Student: The binder covers a patch of helices and loops on a GTA-gp10 family protein from Alicyclobacillus. What is that surface like?

Target: MPVSDVRVKPIPITLEKERTLKYDLNAFAELEERFGTVQQAFDELQKQKLKAVRAIVWAGLIHEDPKLTERQVGSMLSFADLTGILPAVTEAITAALPKASEDATEKNS

Starting binder: SSLKDILKPLLENDDPSNEEHEEIVNGLRQHGYSPEEIKLIALMASYMKELTEKEQKKFVKEQKKEYPSLKKVLDEMFEILKNQ

This is the structural model for those sequences.
């Protein structure tokens, strides 16, 4: 099955405790509200803007902990945590994006 | 361009266009930094801008131990921020 399913496998991360990152439709709605578009959130992430990184990390955590605030996320993240978490964030966001049919034979063979 | 000339826009421009950011990235590539190092440099710059001078000095000291290849970059970023 192609990975066009918007419900994707959570990506494990270690912060103050073991958590997972997952970008579902609710997470993307939060990113759109903050950045205007999901693409703008990616652009800010690629530039490594700290407030964008915090908001994006927060959006990926709320599926598992809906009471978590961005301020709490900022308090959880040392610089060392940021360097370790960004590859996982990128992986999780990439896995969550709908893919165009990458192989039509898989869809209808 | 010198490392200082490349790093100043990274530290002084809070909202670079994609083109402005790419110029910084290309400049760092020309100084021999890998794509992974460049992302780390950008993150360090963003982090240092939120710190006091005393905190920046401590951060630079710690990061030079963890990332010896970035010693010049860290020293230069600290000097740029100190002179703002």
């Amino acid at each position: 099955m192609p990975v066009s399913d918007v419900r994707v496998k959570p990506i494990p991360i270690t912060l103050e405790k073991e958590r997972t990152l997952k970008y579902d439709l609710n997470a993307f709605a939060e990113l759109e509200e903050r950045f205007g578009t999901v693409q703008q959130a990616f652009d800010e992430l690629q530039k490594q803007k700290l407030k964008a990184v915090r908001a994006i990390v927060w959006a990926g955590l709320i599926h598992e902990d809906p009471k978590l605030t961005e301020r709490q996320v900022g308090s959880m993240l040392s610089f060392a945590d940021l360097t370790g978490i960004l590859p996982a964030v990128t992986e999780a966001i990439t896995a969550a994006l709908p893919k165009a049919s990458e192989d039509a034979t898989e869809k209808n063979s | 361009s010198s490392l200082k000339d490349i790093l100043k826009p990274l530290l002084e421009n809070d909202d670079p266009s994609n083109e402005e950011h790419e110029e910084i990235v290309n400049g760092l590539r020309q100084h021999g930094y890998s794509p992974e190092e460049i992302k780390l440099i950008a993150l360090m710059a963003s982090y240092m801008k939120e710190l006091t001078e005393k905190e920046q000095k401590k951060f630079v000291k710690e990061q030079k131990k963890e990332y010896p290849s970035l010693k010049k970059v860290l020293d230069e970023m600290f000097e740029i921020l100190k002179n703002q």

Tutor: Its polar stretch includes Q46, K47, Q48 and K49, next to the hydrophobic L50, F79, L82 and L86. Every structure and binding effect here is computed, not measured.

Student: Binder residues L40, in helix 3, and F59, in helix 4, both rest against target F79. What do L40A and F59Y do together?

Tutor: Predicted binding is greatly reduced, and no reliable pose emerges. Alanine removes hydrophobic bulk and tyrosine adds a hydroxyl, so either could disturb packing. The parent sequence changes only when a mutant outranks it.

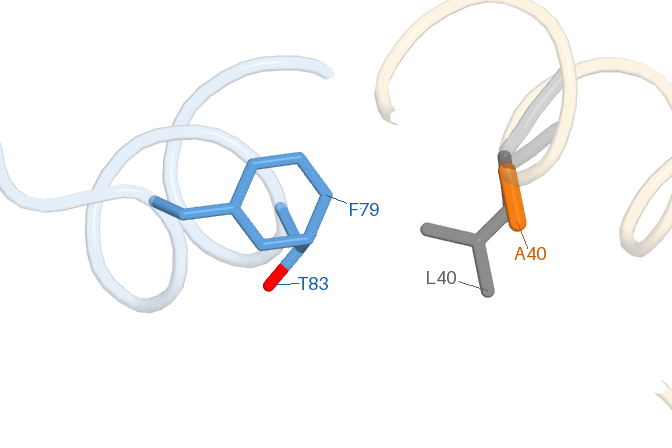
L40A overlaid on the parent pose near target F79 and T83, with the old side chain gray, the new orange and target residues blue. Only one of the repeated predictions is pictured each time, with dashes for its possible hydrogen bonds; the discussion ignores those that don't recur across predictions.

Student: H21, in binder helix 2, lies against target K47. What about H21D?

Tutor: It ranks far lower, with no dependable pose. Aspartate might seem to suit lysine, but this contact may rely on lysine's hydrocarbon stem.

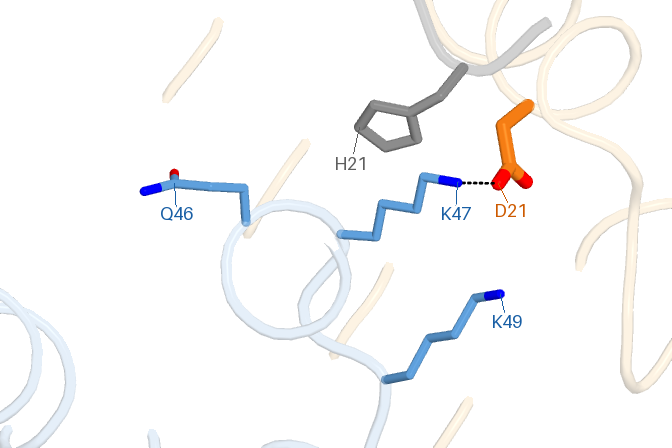
H21D with target Q46, K47 and K49.

Student: And H21I at that K47 contact, plus K39A, where the binder's lysine grazes target Q48?

Tutor: Predicted binding is much weaker, and the placement is uncertain. Branched isoleucine may fit poorly, though K39A could also be responsible.

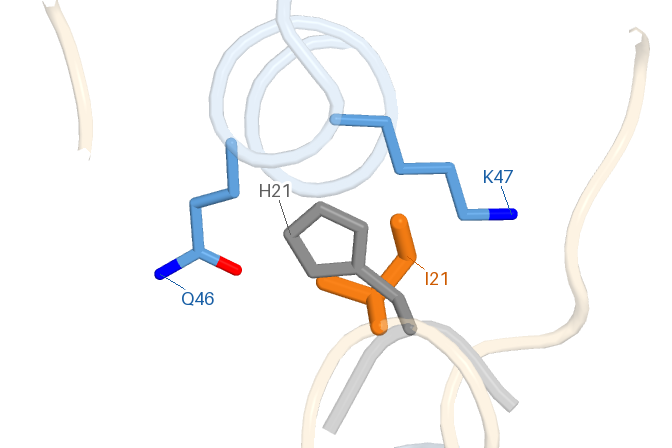
H21I beside target Q46 and K47.

Student: What if H21F changes the K47 contact while Y67R replaces a loop tyrosine that brushes target T83?

Tutor: This mutant ranks higher and becomes the parent sequence. F21 packs against target Q46 and K47, R67 skims target F79 and T83, and binder L40 gains contact with T83. The phenyl ring plausibly suits the stems of those polar side chains, but either mutation could contribute.

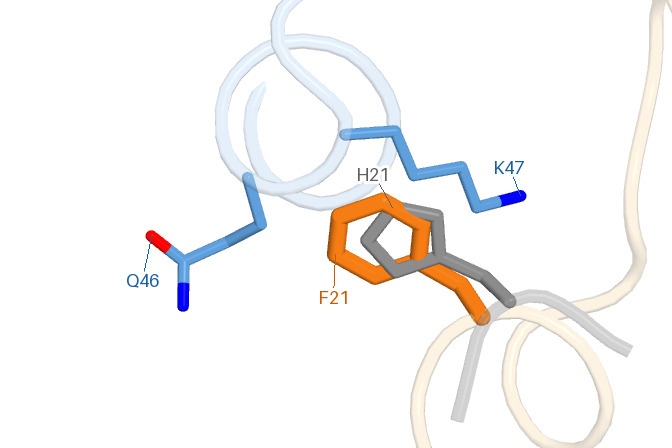
H21F beside target Q46 and K47.

Student: With F21 against target Q46 and K47, how does F21E fare?

Tutor: It is predicted to bind far more weakly. E21 only grazes target K47 and K49, while binder P16, A42 and L43 lose contacts with target K47, Q48 and L86, respectively. An opposite charge apparently cannot replace the ring's packing.

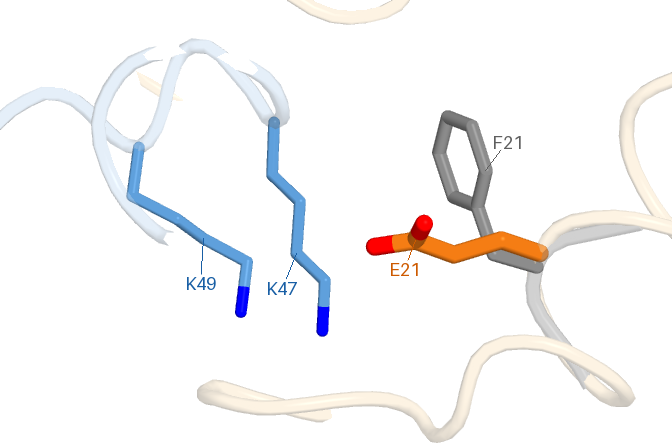
F21E near target K47 and K49, with the old binder overlaid on the new pose.

Student: Binder loop residue P16 makes a backbone hydrogen bond to target K47, and Y47 in binder helix 3 meets target F79. What about P16K with Y47W?

Tutor: Predicted binding is improved, and both mutations carry forward. W47 spans target L50, S78, F79 and L82. Binder K16 keeps the backbone bond, and binder D14 gains one to target K49. The larger ring probably covers the hydrophobic patch better, though this pair does not isolate it.

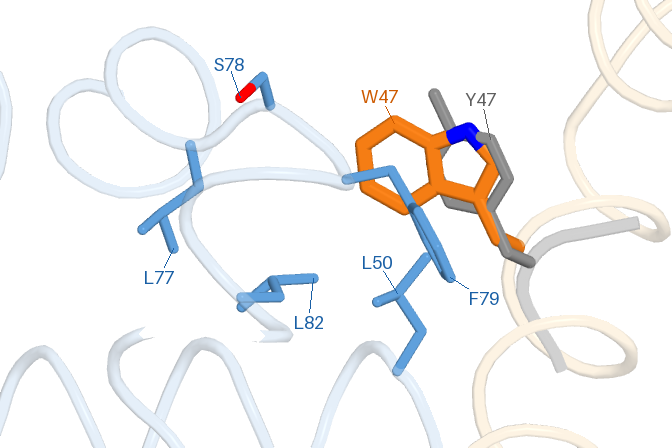
Y47W among target L50, L77, S78, F79 and L82.

Student: F21 touches target Q46 and K47, and L40 touches target F79 and T83. What follows from F21Q with L40G?

Tutor: The mutant ranks much lower and lacks a credible pose. Both mutations remove hydrophobic surface, and glycine may also loosen helix 3.

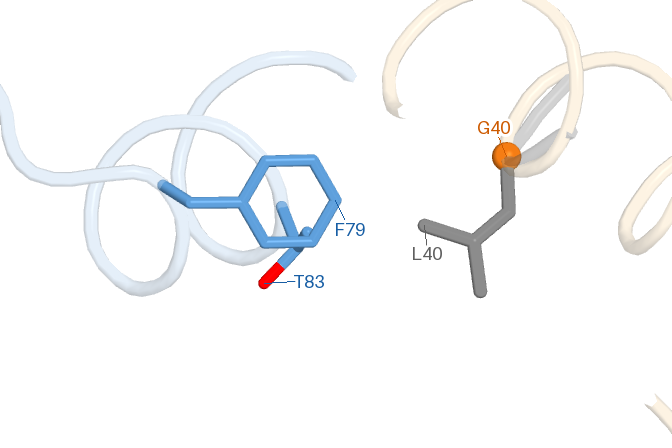
L40G overlaid on the parent pose near target F79 and T83.

Student: L43, in binder helix 3, sits among target Q48, F79, L82 and L86. What does L43E do?

Tutor: Predicted binding is sharply reduced, with no settled pose. Burying a charge among mostly hydrophobic neighbors is probably costly.

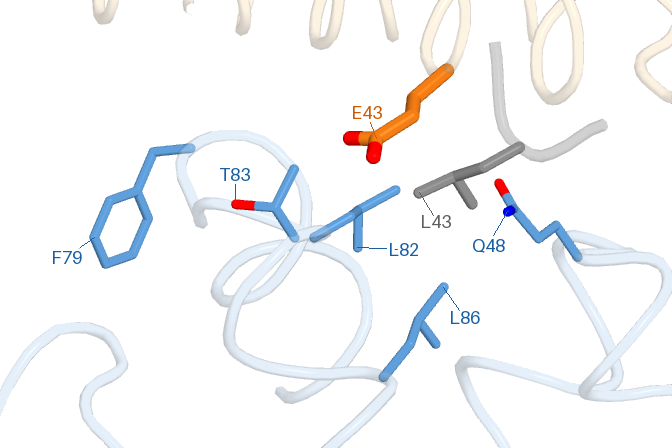
L43E with target Q48, F79, L82, T83 and L86.

Student: N18, in binder helix 2, hydrogen-bonds to target D43 and K47, while W47 covers the patch around target F79. And N18H with W47K?

Tutor: That ranks far lower and cannot be placed reliably. Disrupted hydrogen bonds, a charge on the hydrophobic patch, or both could explain it.

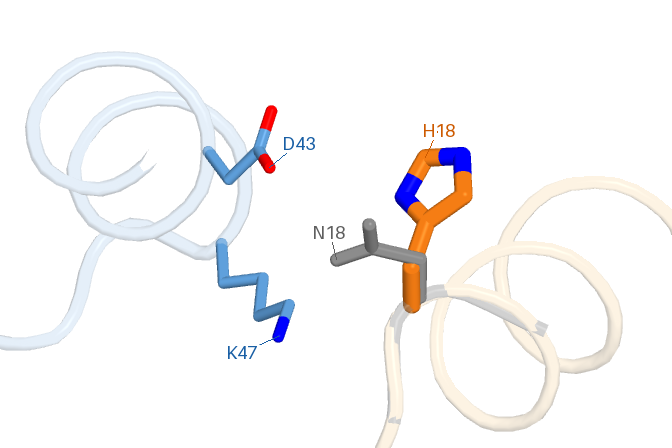
N18H overlaid on the parent pose near target D43 and K47.

Student: E50, in binder helix 3, hardly reaches target L50. How about E50V?

Tutor: It is predicted to bind more tightly and becomes the parent sequence. V50 packs against target L50, which likely prefers a nonpolar neighbor to a carboxylate.

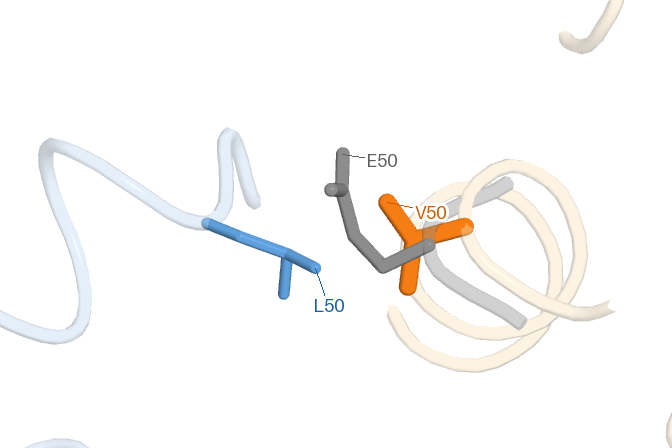
E50V beside target L50.

Student: Binder S46, in helix 3, hydrogen-bonds to the backbone of target Q48 and touches target L50. What if S46Y accompanies F59Y, at the contact with target F79?

Tutor: Predicted binding is far weaker, leaving no trustworthy pose. Tyrosine may be too bulky for serine's place, but F59Y clouds that reading.

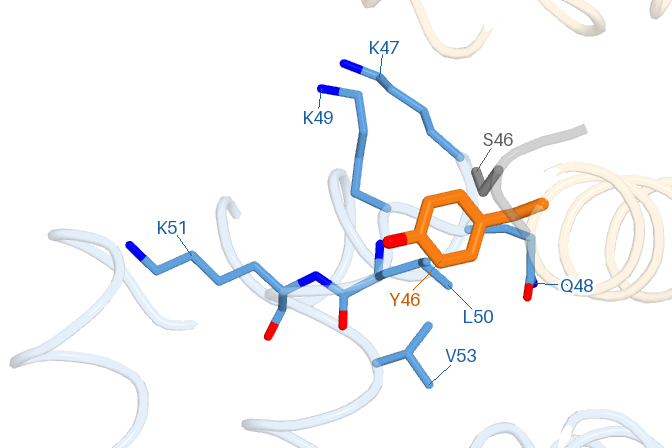
S46Y overlaid on the parent pose near target K47, Q48, K49, L50, K51 and V53.

Student: L40 now rests on target F79, and R67 brushes target F79 and T83. What about L40Y with R67A?

Tutor: The pair ranks much lower. Y40 packs against target F79 and T83, while A67 has no lasting contact. These contacts do not readily explain so large a drop.

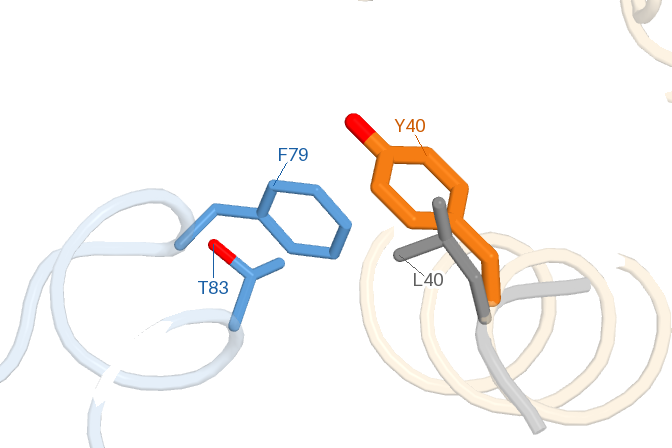
L40Y beside target F79 and T83.

Student: W47 lies across target L50, S78, F79 and L82. What does W47M do?

Tutor: Predicted binding is greatly reduced. The pose shifts, and M47 retains only target L50 and F79. A flexible hydrophobic chain seems a poor substitute for the broad ring.

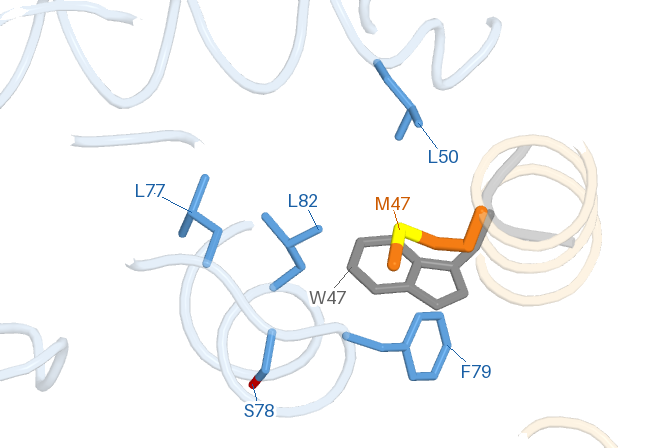
W47M among target L50, L77, S78, F79 and L82.

Student: And W47M with F59I, replacing both of those rings against target F79?

Tutor: This ranks far below the parent sequence. The binder adopts a different pose, with M47 against target F42, T90, I93 and T94, and I59 grazing T90 and T94. The rings may help hold it on the original patch.

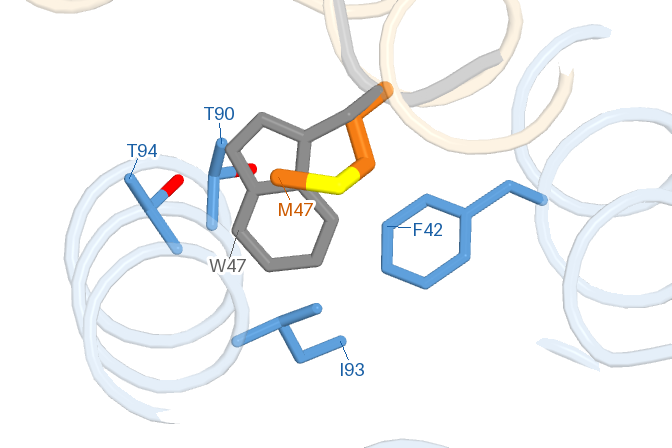
W47M near target F42, T90, I93 and T94, with the old binder overlaid on the new pose.

Student: What about F21M, at the contact with target Q46 and K47, plus L40Y, at target F79?

Tutor: The mutant is predicted to bind much more weakly. M21 has no steady partner, Y40 meets target T83 instead, and binder N18 loses its bond to target D43. Lost packing at either site could matter.

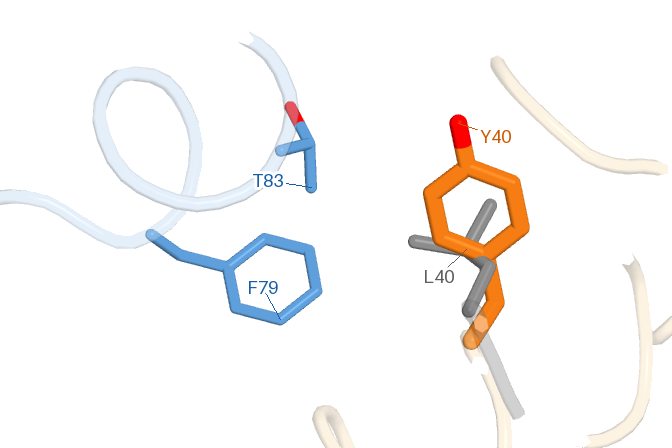
L40Y with target F79 and T83.

Student: Returning to the tryptophan over target L50, S78, F79 and L82, how does W47S fare?

Tutor: It ranks far lower, without a reliable pose. Serine is presumably too small and polar to cover that surface.

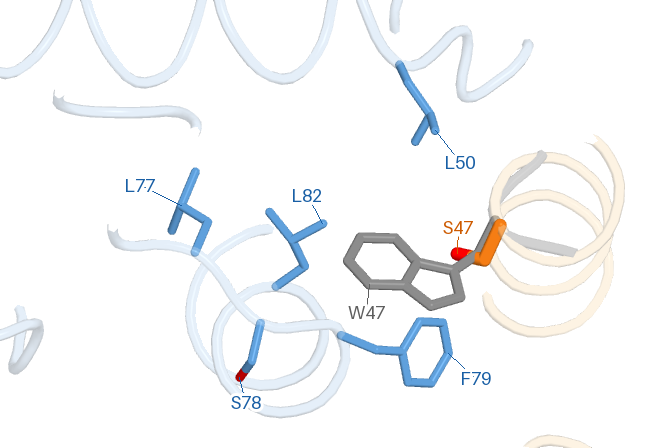
W47S overlaid on the parent pose near target L50, L77, S78, F79 and L82.

Student: K16 has that backbone hydrogen bond to target K47. What does K16I do?

Tutor: Predicted binding is essentially unchanged, so the parent sequence keeps K16. I16 makes the same bond, as proline does, suggesting that the side chain matters little.

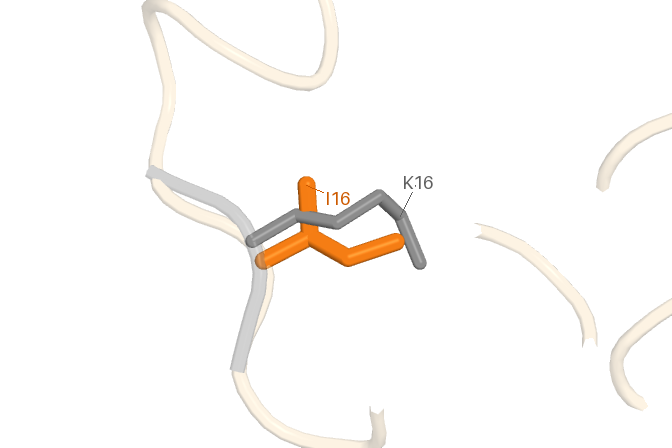
K16I, with no target residue close enough to draw.

Student: F21H would restore histidine where phenylalanine meets target Q46 and K47. What happens?

Tutor: Predicted binding is much weaker. The pose shifts and H21 makes no persistent contact. This single mutation supports a preference for the larger, nonpolar ring.

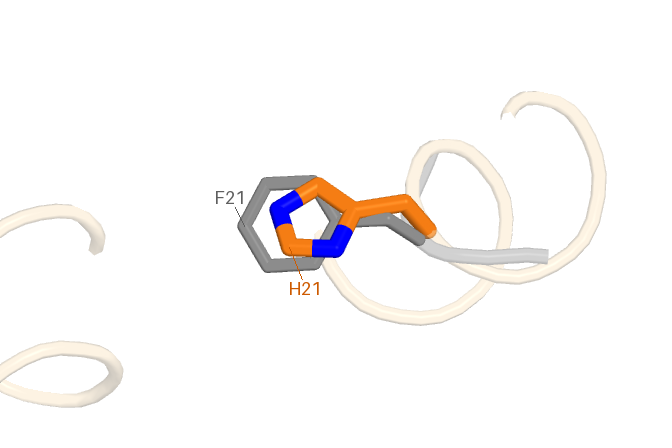
F21H, with the old binder overlaid on the new pose and no target residue close enough to draw.

Student: L40 and F59 both lean on target F79. What about L40M with F59Y?

Tutor: The mutant ranks far lower, and its placement is uncertain. Packing around F79 may be sensitive to shape or an added hydroxyl, but neither mutation appears alone.

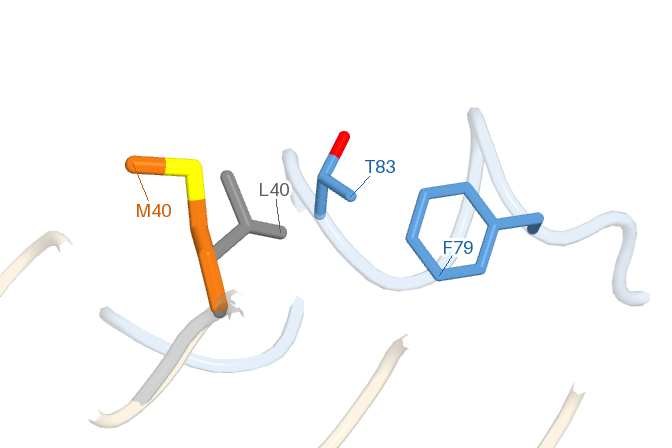
L40M overlaid on the parent pose near target F79 and T83.

Student: Which design is best overall?

Tutor: The one carrying P16K, H21F, Y47W, E50V and Y67R. It ranks far higher than the start and has a confidently predicted interface.

Final binder: SSLKDILKPLLENDDKSNEEFEEIVNGLRQHGYSPEEIKLIALMASWMKVLTEKEQKKFVKEQKKERPSLKKVLDEMFEILKNQ

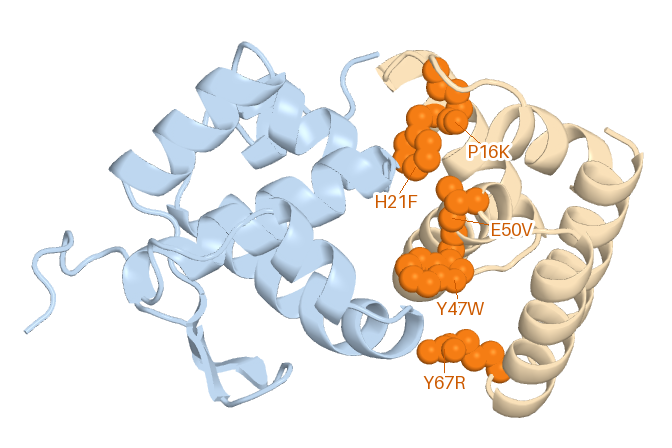
The final complex, with the target pale blue, the binder pale orange and side chains that differ from the start as orange spheres.

Student: So what does this target want from a binder?

Tutor: The predictions favor broad hydrophobic cover over target L50, F79, L82 and L86. The binder supplies a large aromatic at W47, leucine at L43 and a compact nonpolar side chain at V50. Its L40, M44, F59 and Q63 also surround target F79, though L40 and F59 change only in paired mutations, and M44 and Q63 never do.

Along the polar stretch, the predictions favor phenylalanine at binder position 21, against target Q46 and K47. Binder N18 and S46 provide hydrogen bonds, with backbone bonds at D14 and K16, and position 16 accepts lysine or isoleucine.

They argue against acidic residues at binder positions 21 and 43, histidine at 21, and methionine or serine at 47. Less certainly, since the evidence comes from pairs, they discourage replacing the binder's N18, L40, S46 or F59.